Interviewer: The target is a histidine kinase from Bacillota, possibly a single domain of it: MEEIKFEVPGKPEYIRMVRLSIGSIASVMGFDLDKTDDIKIAVEEACKTISCHGYEGYSDKYEVKCTISDENLTIDVTDFCNLDIFGVSNCENCHKENAIGFYLMKSLMDDVSLDKTEAGQKKIKMVKNK

The starting binder is a nanobody, numbered sequentially along its chain: QVQLVESGGGLVQPGGRLRLSCAASGFTSPYYILQWYRQSPGTERELVAAIRGSGTRTDYGDSVKGRFTISRDNAKTTVYLEMNSLKPEDTATYYCSAYKDDKFYWGRGTQVTVSS

A model of the two together, with the target as the first chain:
């Protein structure tokens, strides 16, 4: 079982780089094109859905962790936005109507859950079976 | 340009059937996700069913699972929702939706009313 971590600023260009990198990981793992596209779309949607609406509607920073096994690819997207430090209010948009994004992720991946770390950071965990 | 046109809504008695259609055009790629959502007045849109472009992956909302079936006609780029055993709770505006290039595209909706 192998792990690959990305830590990137919350800007569209860096999130697109992570999406492409995870697409490469999926290809190396032997996912077909359709499943690879599903994974790429789900990762970008996870970043949008988990965002706390810092600058430009993204968080300041994301951690994306890929856990690679013989059976599946697990992707954990963690939002490192600290609203108290950056002075960003608790935006109701961060909590409101993420259902459509979550429905999309569930239609693309085999398992999707939303949780928090012990430090209180929001985390989306997604699994795609081979 | 992307266009989604729903049809097939109407008034039906409890226990009845309807078939909704969504004609999708203007996509530049054959790989997209087509979905049915519904919305009653005063509520938010909820997922009814989703289908991947290949047609092998389908998902359903818990309240319609086992009663509704989503399917696709690849030759016509049309998506269908077969609705069986309809209940008054299924009364809503039903929307066809597609997701591509980080955007949701929506049709105008078609009204389904389940009433005696």
């Amino acid at each position: 079982m192998e792990e690959i971590k990305f830590e990137v600023p919350g800007k569209p260009e860096y999130i697109r780089m992570v999406r492409l990198s995870i697409g490469s990981i999926a290809s190396v793992m032997g996912f077909d094109l359709d499943k690879t596209d599903d994974i790429k779309i789900a990762v970008e949607e996870a970043c949008k859905t988990i965002s706390c609406h810092g600058y430009e509607g993204y968080s300041d920073k994301y951690e994306v962790k890929c856990t690679i096994s013989d059976e599946n690819l697990t992707i954990d997207v963690t939002d490192f936005c600290n609203l108290d430090i950056f002075g960003v209010s608790n935006c109701e948009n961060c909590h409101k109507e993420n259902a459509i994004g979550f429905y999309l992720m569930k239609s693309l991946m085999d398992d999707v859950s939303l949780d928090k770390t012990e430090a209180g950071q929001k985390k989306i965990k997604m699994v795609k079976n081979k | 340009q992307v266009q989604l046109v729903e049809s097939g809504g109407g008034l039906v008695q409890p226990g009845g059937r309807l078939r909704l259609s969504c004609a999708a055009s203007g996509f530049t790629s054959p790989y997209y996700i087509l979905q049915w959502y519904r919305q009653s007045p005063g509520t938010e849109r909820e997922l009814v069913a989703a289908i991947r472009g290949s047609g092998t992956r389908t998902d359903y909302g818990d309240s319609v699972k086992g009663r509704f079936t989503i399917s696709r006609d690849n030759a016509k780029t049309t998506v269908y929702l077969e609705m069986n055993s309809l209940k008054p709770e299924d009364t809503a505006t039903y929307y066809c939706s597609a997701y591509k290039d980080d955007k949701f595209y929506w049709g105008r909706g078609t009204q389904v009313t389940v009433s005696s």

Where does it sit?

Designer: Mostly on helices. The target offers a hydrophobic patch of I41, I100, Y103, L104 and L108, alongside K106, S107, the acidic D34 and D38, and other charged residues. Every structure and binding effect here is computed, not measured.

Interviewer: Take F104L in CDR3. The phenylalanine rests against the target's I100 and L104.

Designer: Predicted affinity is essentially unchanged, so F104 stays. Leucine only grazes I100, and binder D59 loses its packing, but a new hydrogen bond from binder E44 to target H95 may compensate.

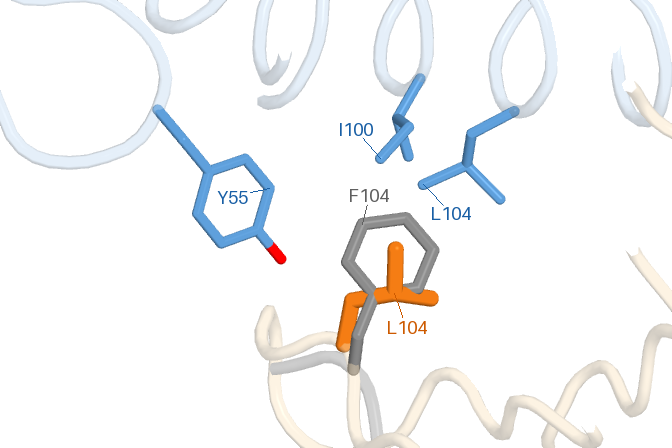
F104L near target Y55, I100 and L104, with the old side chain gray, the new one orange and target residues blue. Throughout, dashed lines are the polar contacts of just the one model drawn; the text counts only contacts that most of the models share.

Interviewer: What about S54W in CDR2, where serine has no steady contact with the target?

Designer: That variant is predicted to bind worse, with no reliable pose. The bulky ring may be hard to accommodate.

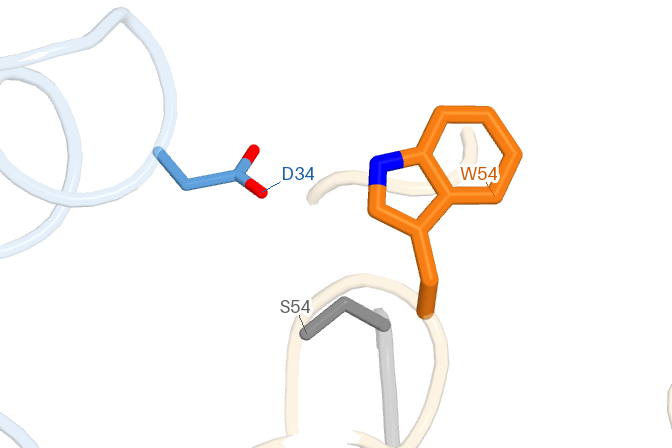
S54W beside target D34.

Interviewer: In CDR1, I33 lies against target L108. What does I33L do?

Designer: Predicted affinity rises, making this the current lead. Leucine just brushes target L104 and S107, while binder D59 loses its packing and binder Y99 its hydrogen bond to target E45. These contacts don't explain the gain.

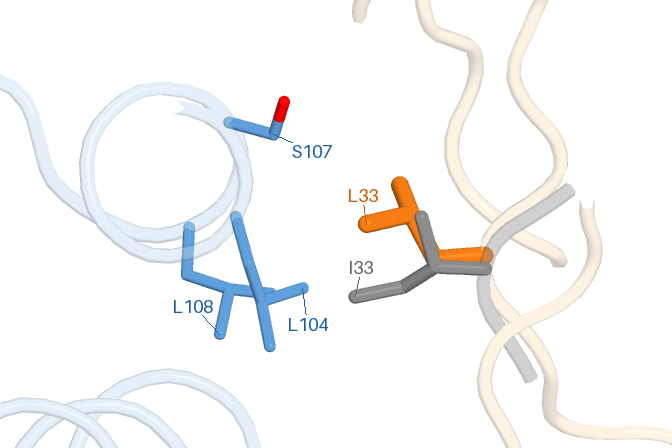
I33L with target L104, S107 and L108.

Interviewer: Y99 in CDR3 leans on target I41 and L104. And Y99F?

Designer: Predicted affinity falls sharply, and no convincing pose emerges. Only the hydroxyl is removed, and its bond to E45 is already gone, so the cause is unclear.

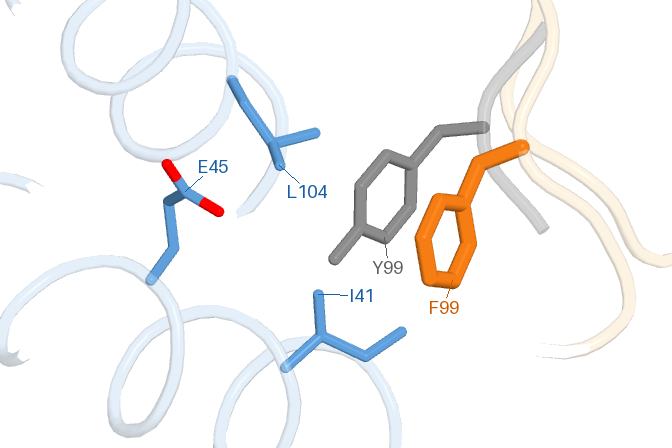
Y99F laid onto the earlier design's pose, with target I41, E45 and L104.

Interviewer: L33G removes the binder side chain that lightly touches target L104 and S107.

Designer: The predicted effect is strongly negative, and the placement becomes uncertain. Leucine may fill useful space or steady CDR1, which flexible glycine would do poorly.

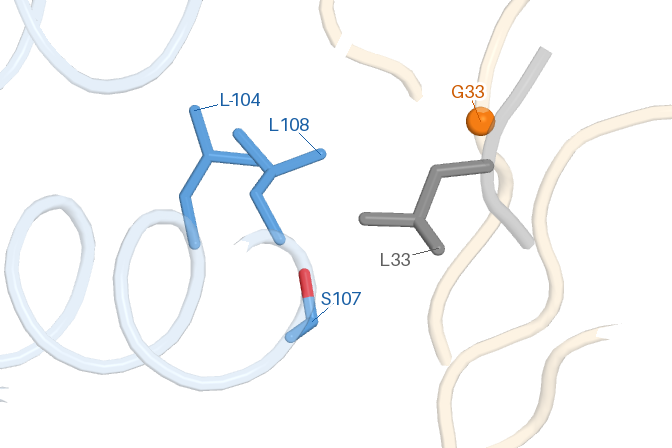
L33G with target L104, S107 and L108.

Interviewer: R57 in CDR2 sits near another positive charge, target K128. How does R57H fare?

Designer: Predicted affinity decreases, with no dependable pose. Any relief from repulsion seems outweighed, perhaps by losing arginine's reach toward nearby acidic groups.

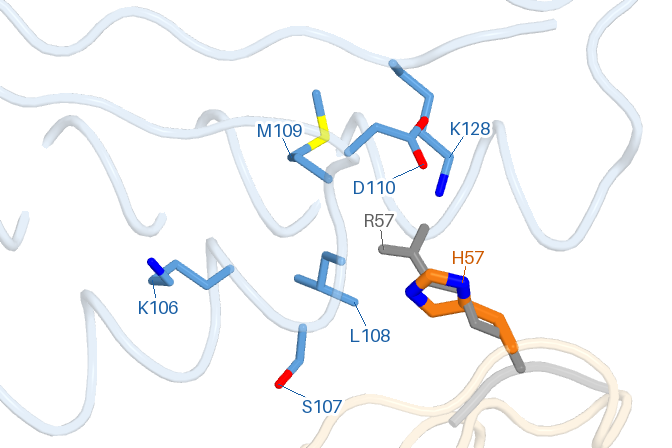
R57H with target K106, S107, L108, M109, D110 and K128.

Interviewer: Y99H puts a different ring where tyrosine meets target I41 and L104.

Designer: It is predicted to bind much worse, and the model cannot place it confidently. A smaller, more polar ring probably suits those hydrophobic neighbours badly.

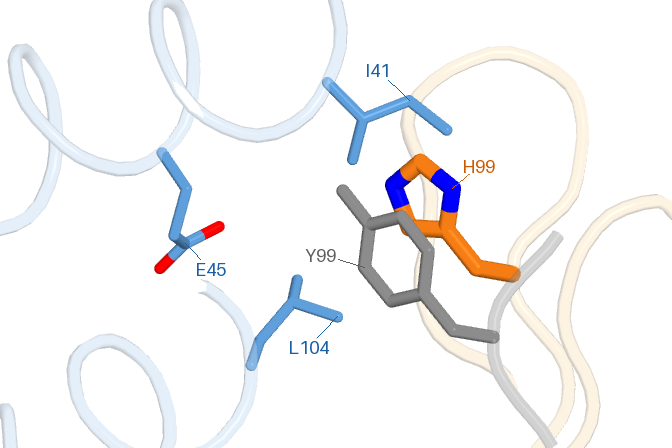
Y99H with target I41, E45 and L104.

Interviewer: D102 in CDR3 forms a salt bridge with target R19. What happens with D102Q?

Designer: Predicted affinity falls, and the pose is uncertain. Neutral glutamine cannot preserve the charge pairing, which is a plausible cause.

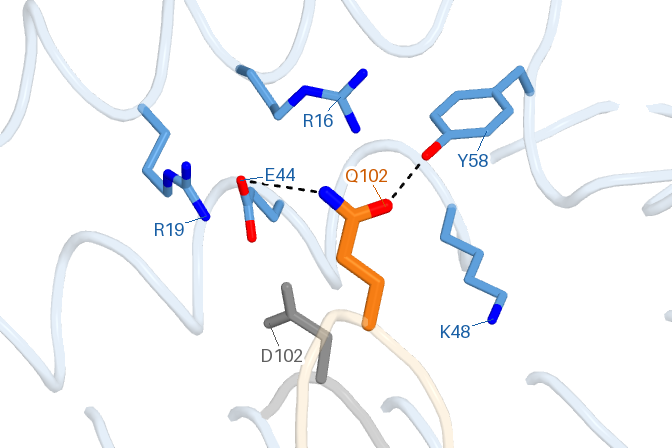
D102Q with target R16, R19, E44, K48 and Y58.

Interviewer: And D59H in CDR2? The aspartate hardly reaches target S107.

Designer: Predicted affinity increases, and H59 joins L33 in the current lead. Histidine packs against target K106 and S107 and hydrogen-bonds to the K106 backbone. Its ring seems to supply both surface and a well-placed polar group.

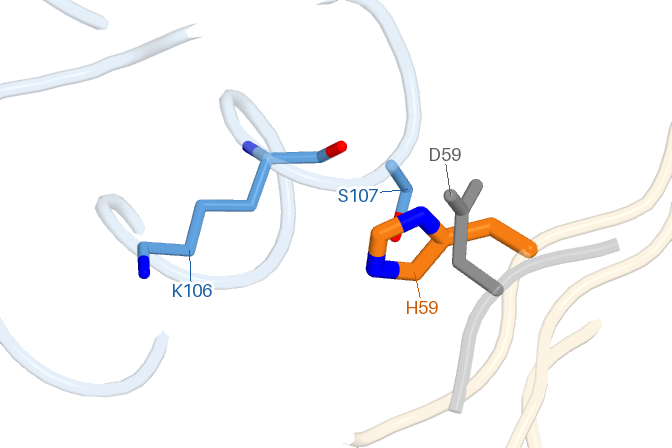
D59H with target K106 and S107.

Interviewer: F104V changes the binder ring covering target I100 and L104.

Designer: The predicted effect is negative. Valine only skims L104, and binder H59 loses its backbone hydrogen bond. Leucine is tolerated earlier, so valine may simply be too short.

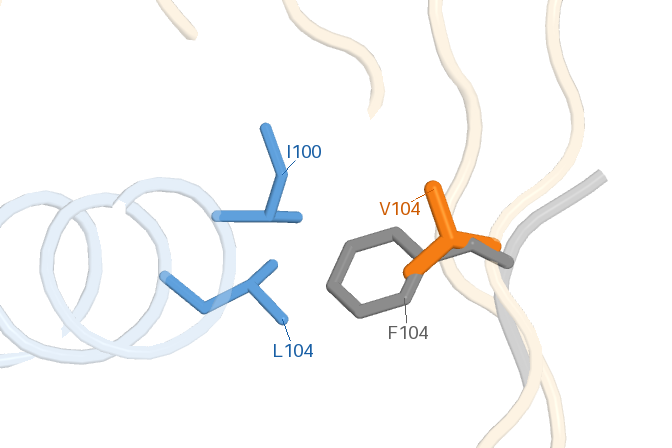
F104V with target I100 and L104.

Interviewer: Y99A leaves a methyl group in place of the ring against target I41 and L104.

Designer: Predicted affinity falls steeply, without a trustworthy pose. Alanine presumably leaves that hydrophobic surface uncovered.

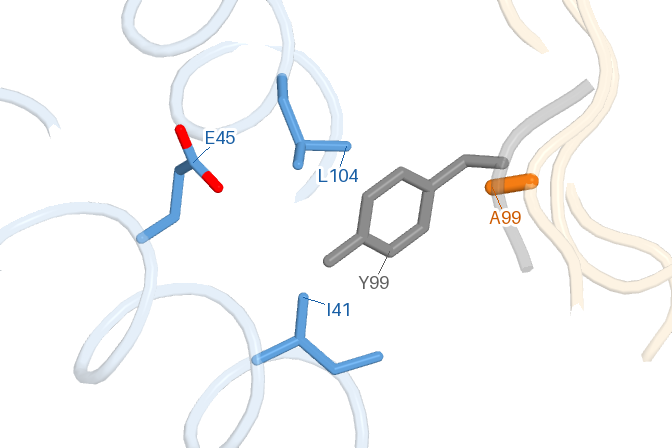
Y99A laid onto the earlier design's pose, with target I41, E45 and L104.

Interviewer: In the current lead, R57 is still near target K128 but also forms a salt bridge with target D38. What about R57Y?

Designer: This one is predicted to bind worse. Tyrosine hydrogen-bonds to the backbone of target S107 but gives up the salt bridge. Together with the histidine result, that suggests a long, positive side chain fits here.

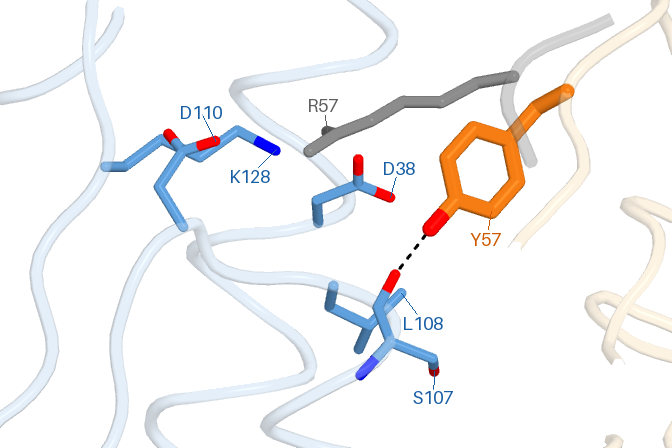
R57Y with target D38, S107, L108, D110 and K128.

Interviewer: Y99K replaces the ring on target I41 and L104 with a charged chain.

Designer: Predicted affinity decreases greatly, and no pose is well supported. Although target E45 is nearby, lysine is probably a poor cover for those hydrophobic residues.

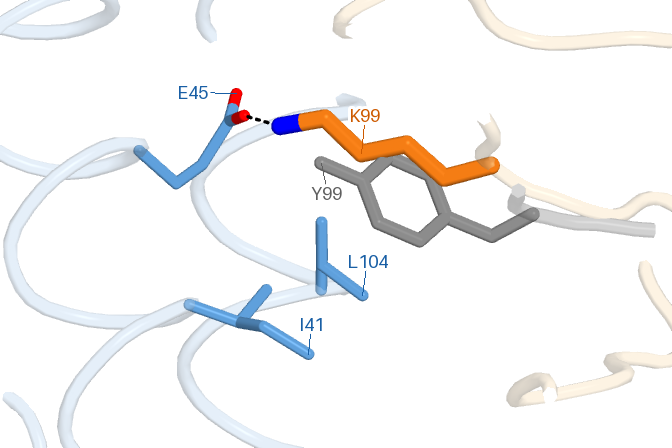
Y99K with target I41, E45 and L104.

Interviewer: And Y99M, with a hydrophobic chain replacing that same ring contact?

Designer: The predicted effect is heavily negative, again with no firm placement. Hydrophobicity alone appears insufficient, and a broad, rigid shape may matter.

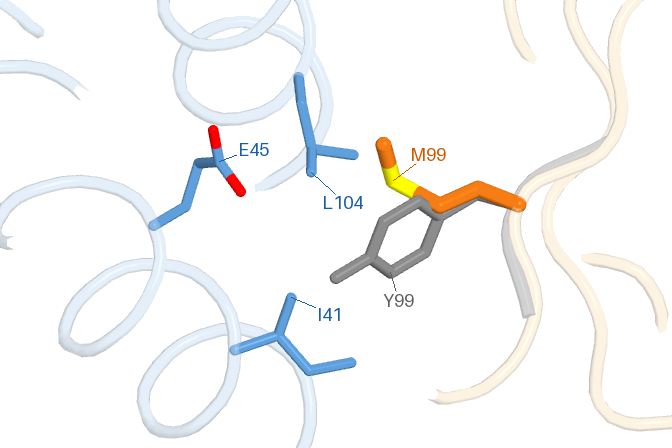
Y99M laid onto the earlier design's pose, with target I41, E45 and L104.

Interviewer: Y99F comes up again, now with H59 present. Tyrosine still contacts target I41 and L104.

Designer: This time predicted affinity holds about level, and Y99 stays. Phenylalanine keeps that packing, and binder D102 gains a backbone hydrogen bond with target K48. However, binder H59 lets go of K106, and binder Q35 loses its hydrogen bond to S107. The hydroxyl looks dispensable in this background, so a swap's effect can depend on the rest of the binder.

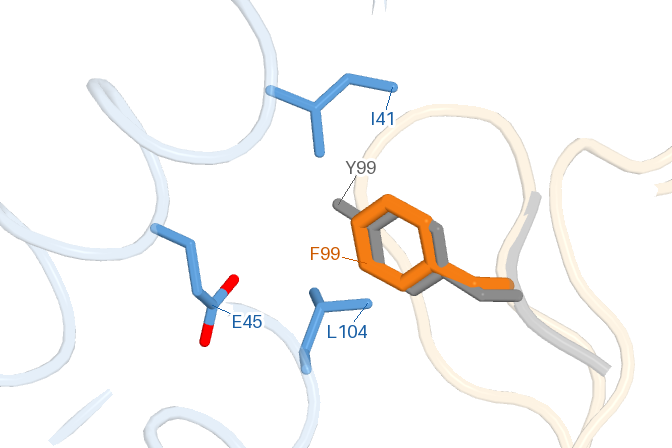
Y99F with target I41, E45 and L104.

Interviewer: Binder S54 now lightly touches target D34. What does S54R do?

Designer: Predicted affinity decreases. Arginine forms a salt bridge with D34 and packs against the target's L33. But binder Y32 loses its hydrogen bond to the D38 backbone and its contact with L108, and Q35 loses its bond to S107. A large residue here may shift the binder, costing more than the new charge pair brings.

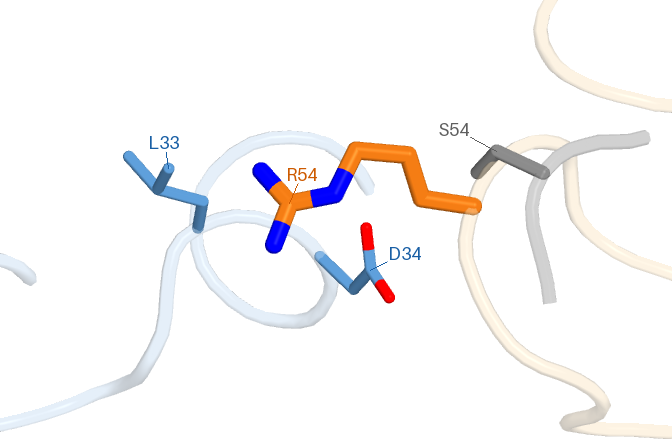
S54R with target L33 and D34.

Interviewer: H59Q swaps the binder ring that lies against target K106 and S107 and bonds to the K106 backbone.

Designer: It is predicted to bind worse. Glutamine packs against S107 and hydrogen-bonds to that residue's backbone instead. Losing contact with K106 is the likely cost.

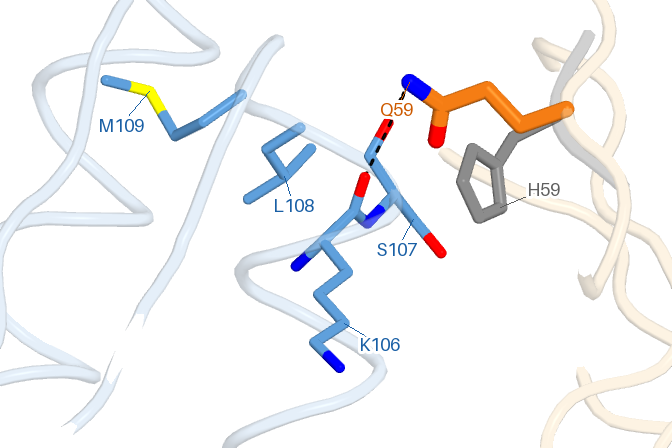
H59Q with target K106, S107, L108 and M109.

Interviewer: R52 in CDR2 rests on target D34 and forms salt bridges with D34 and D38. What about R52K?

Designer: Predicted affinity rises, and this becomes the current lead. Lysine keeps those salt bridges, hydrogen-bonds to the D34 backbone and packs against target D38 and L108. Binder L33 also reaches L108, though R57 loses its bridge to D38. The slimmer positive group probably allows a closer fit.

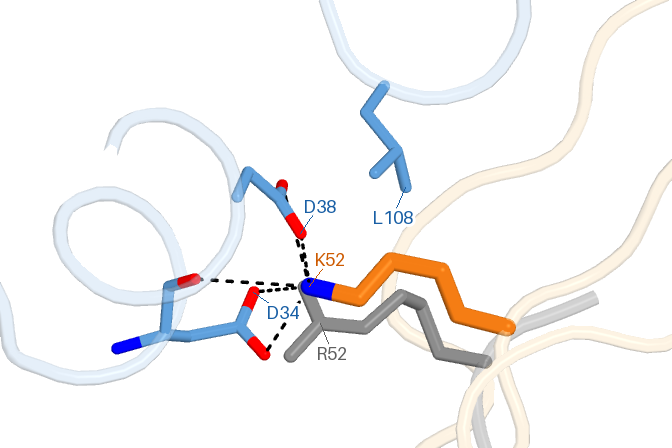
R52K with target D34, D38 and L108.

Interviewer: Which design is best overall?

Designer: The one carrying I33L, D59H and R52K. It has a confidently modelled interface and is predicted to bind far better than the start: QVQLVESGGGLVQPGGRLRLSCAASGFTSPYYLLQWYRQSPGTERELVAAIKGSGTRTHYGDSVKGRFTISRDNAKTTVYLEMNSLKPEDTATYYCSAYKDDKFYWGRGTQVTVSS

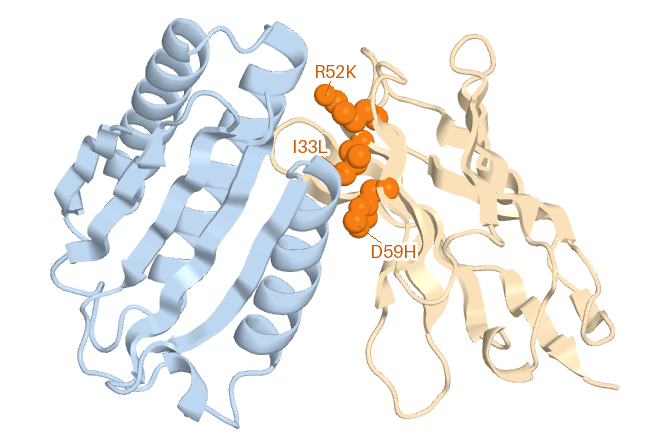
The final complex, with the target pale blue, the binder pale orange and side chains that differ from the start as orange spheres.

Interviewer: So what does this target want from a binder?

Designer: The predictions favor covering its hydrophobic patch with large side chains: binder Y99 over I41 and L104, F104 over I100 and L104, and L33 against L108. Y32 and framework residues Y37, L47 and W106 extend that cover, though no swap tests them.

Around the patch, they favor lysine at binder position 52 for target D34 and D38, histidine at 59 against K106 and S107, and arginine at 57, which ends up paired with target D110. Small serine suits 54. Aspartate is preferred to glutamine at 102, although its bridge to R19 is absent from the final model.

They argue against glycine at 33, bulk at 54, valine at 104 and removing the charge at 57. Position 99 looks especially demanding: tyrosine is the safest choice, phenylalanine depends on context, and smaller, flexible or charged replacements are best avoided.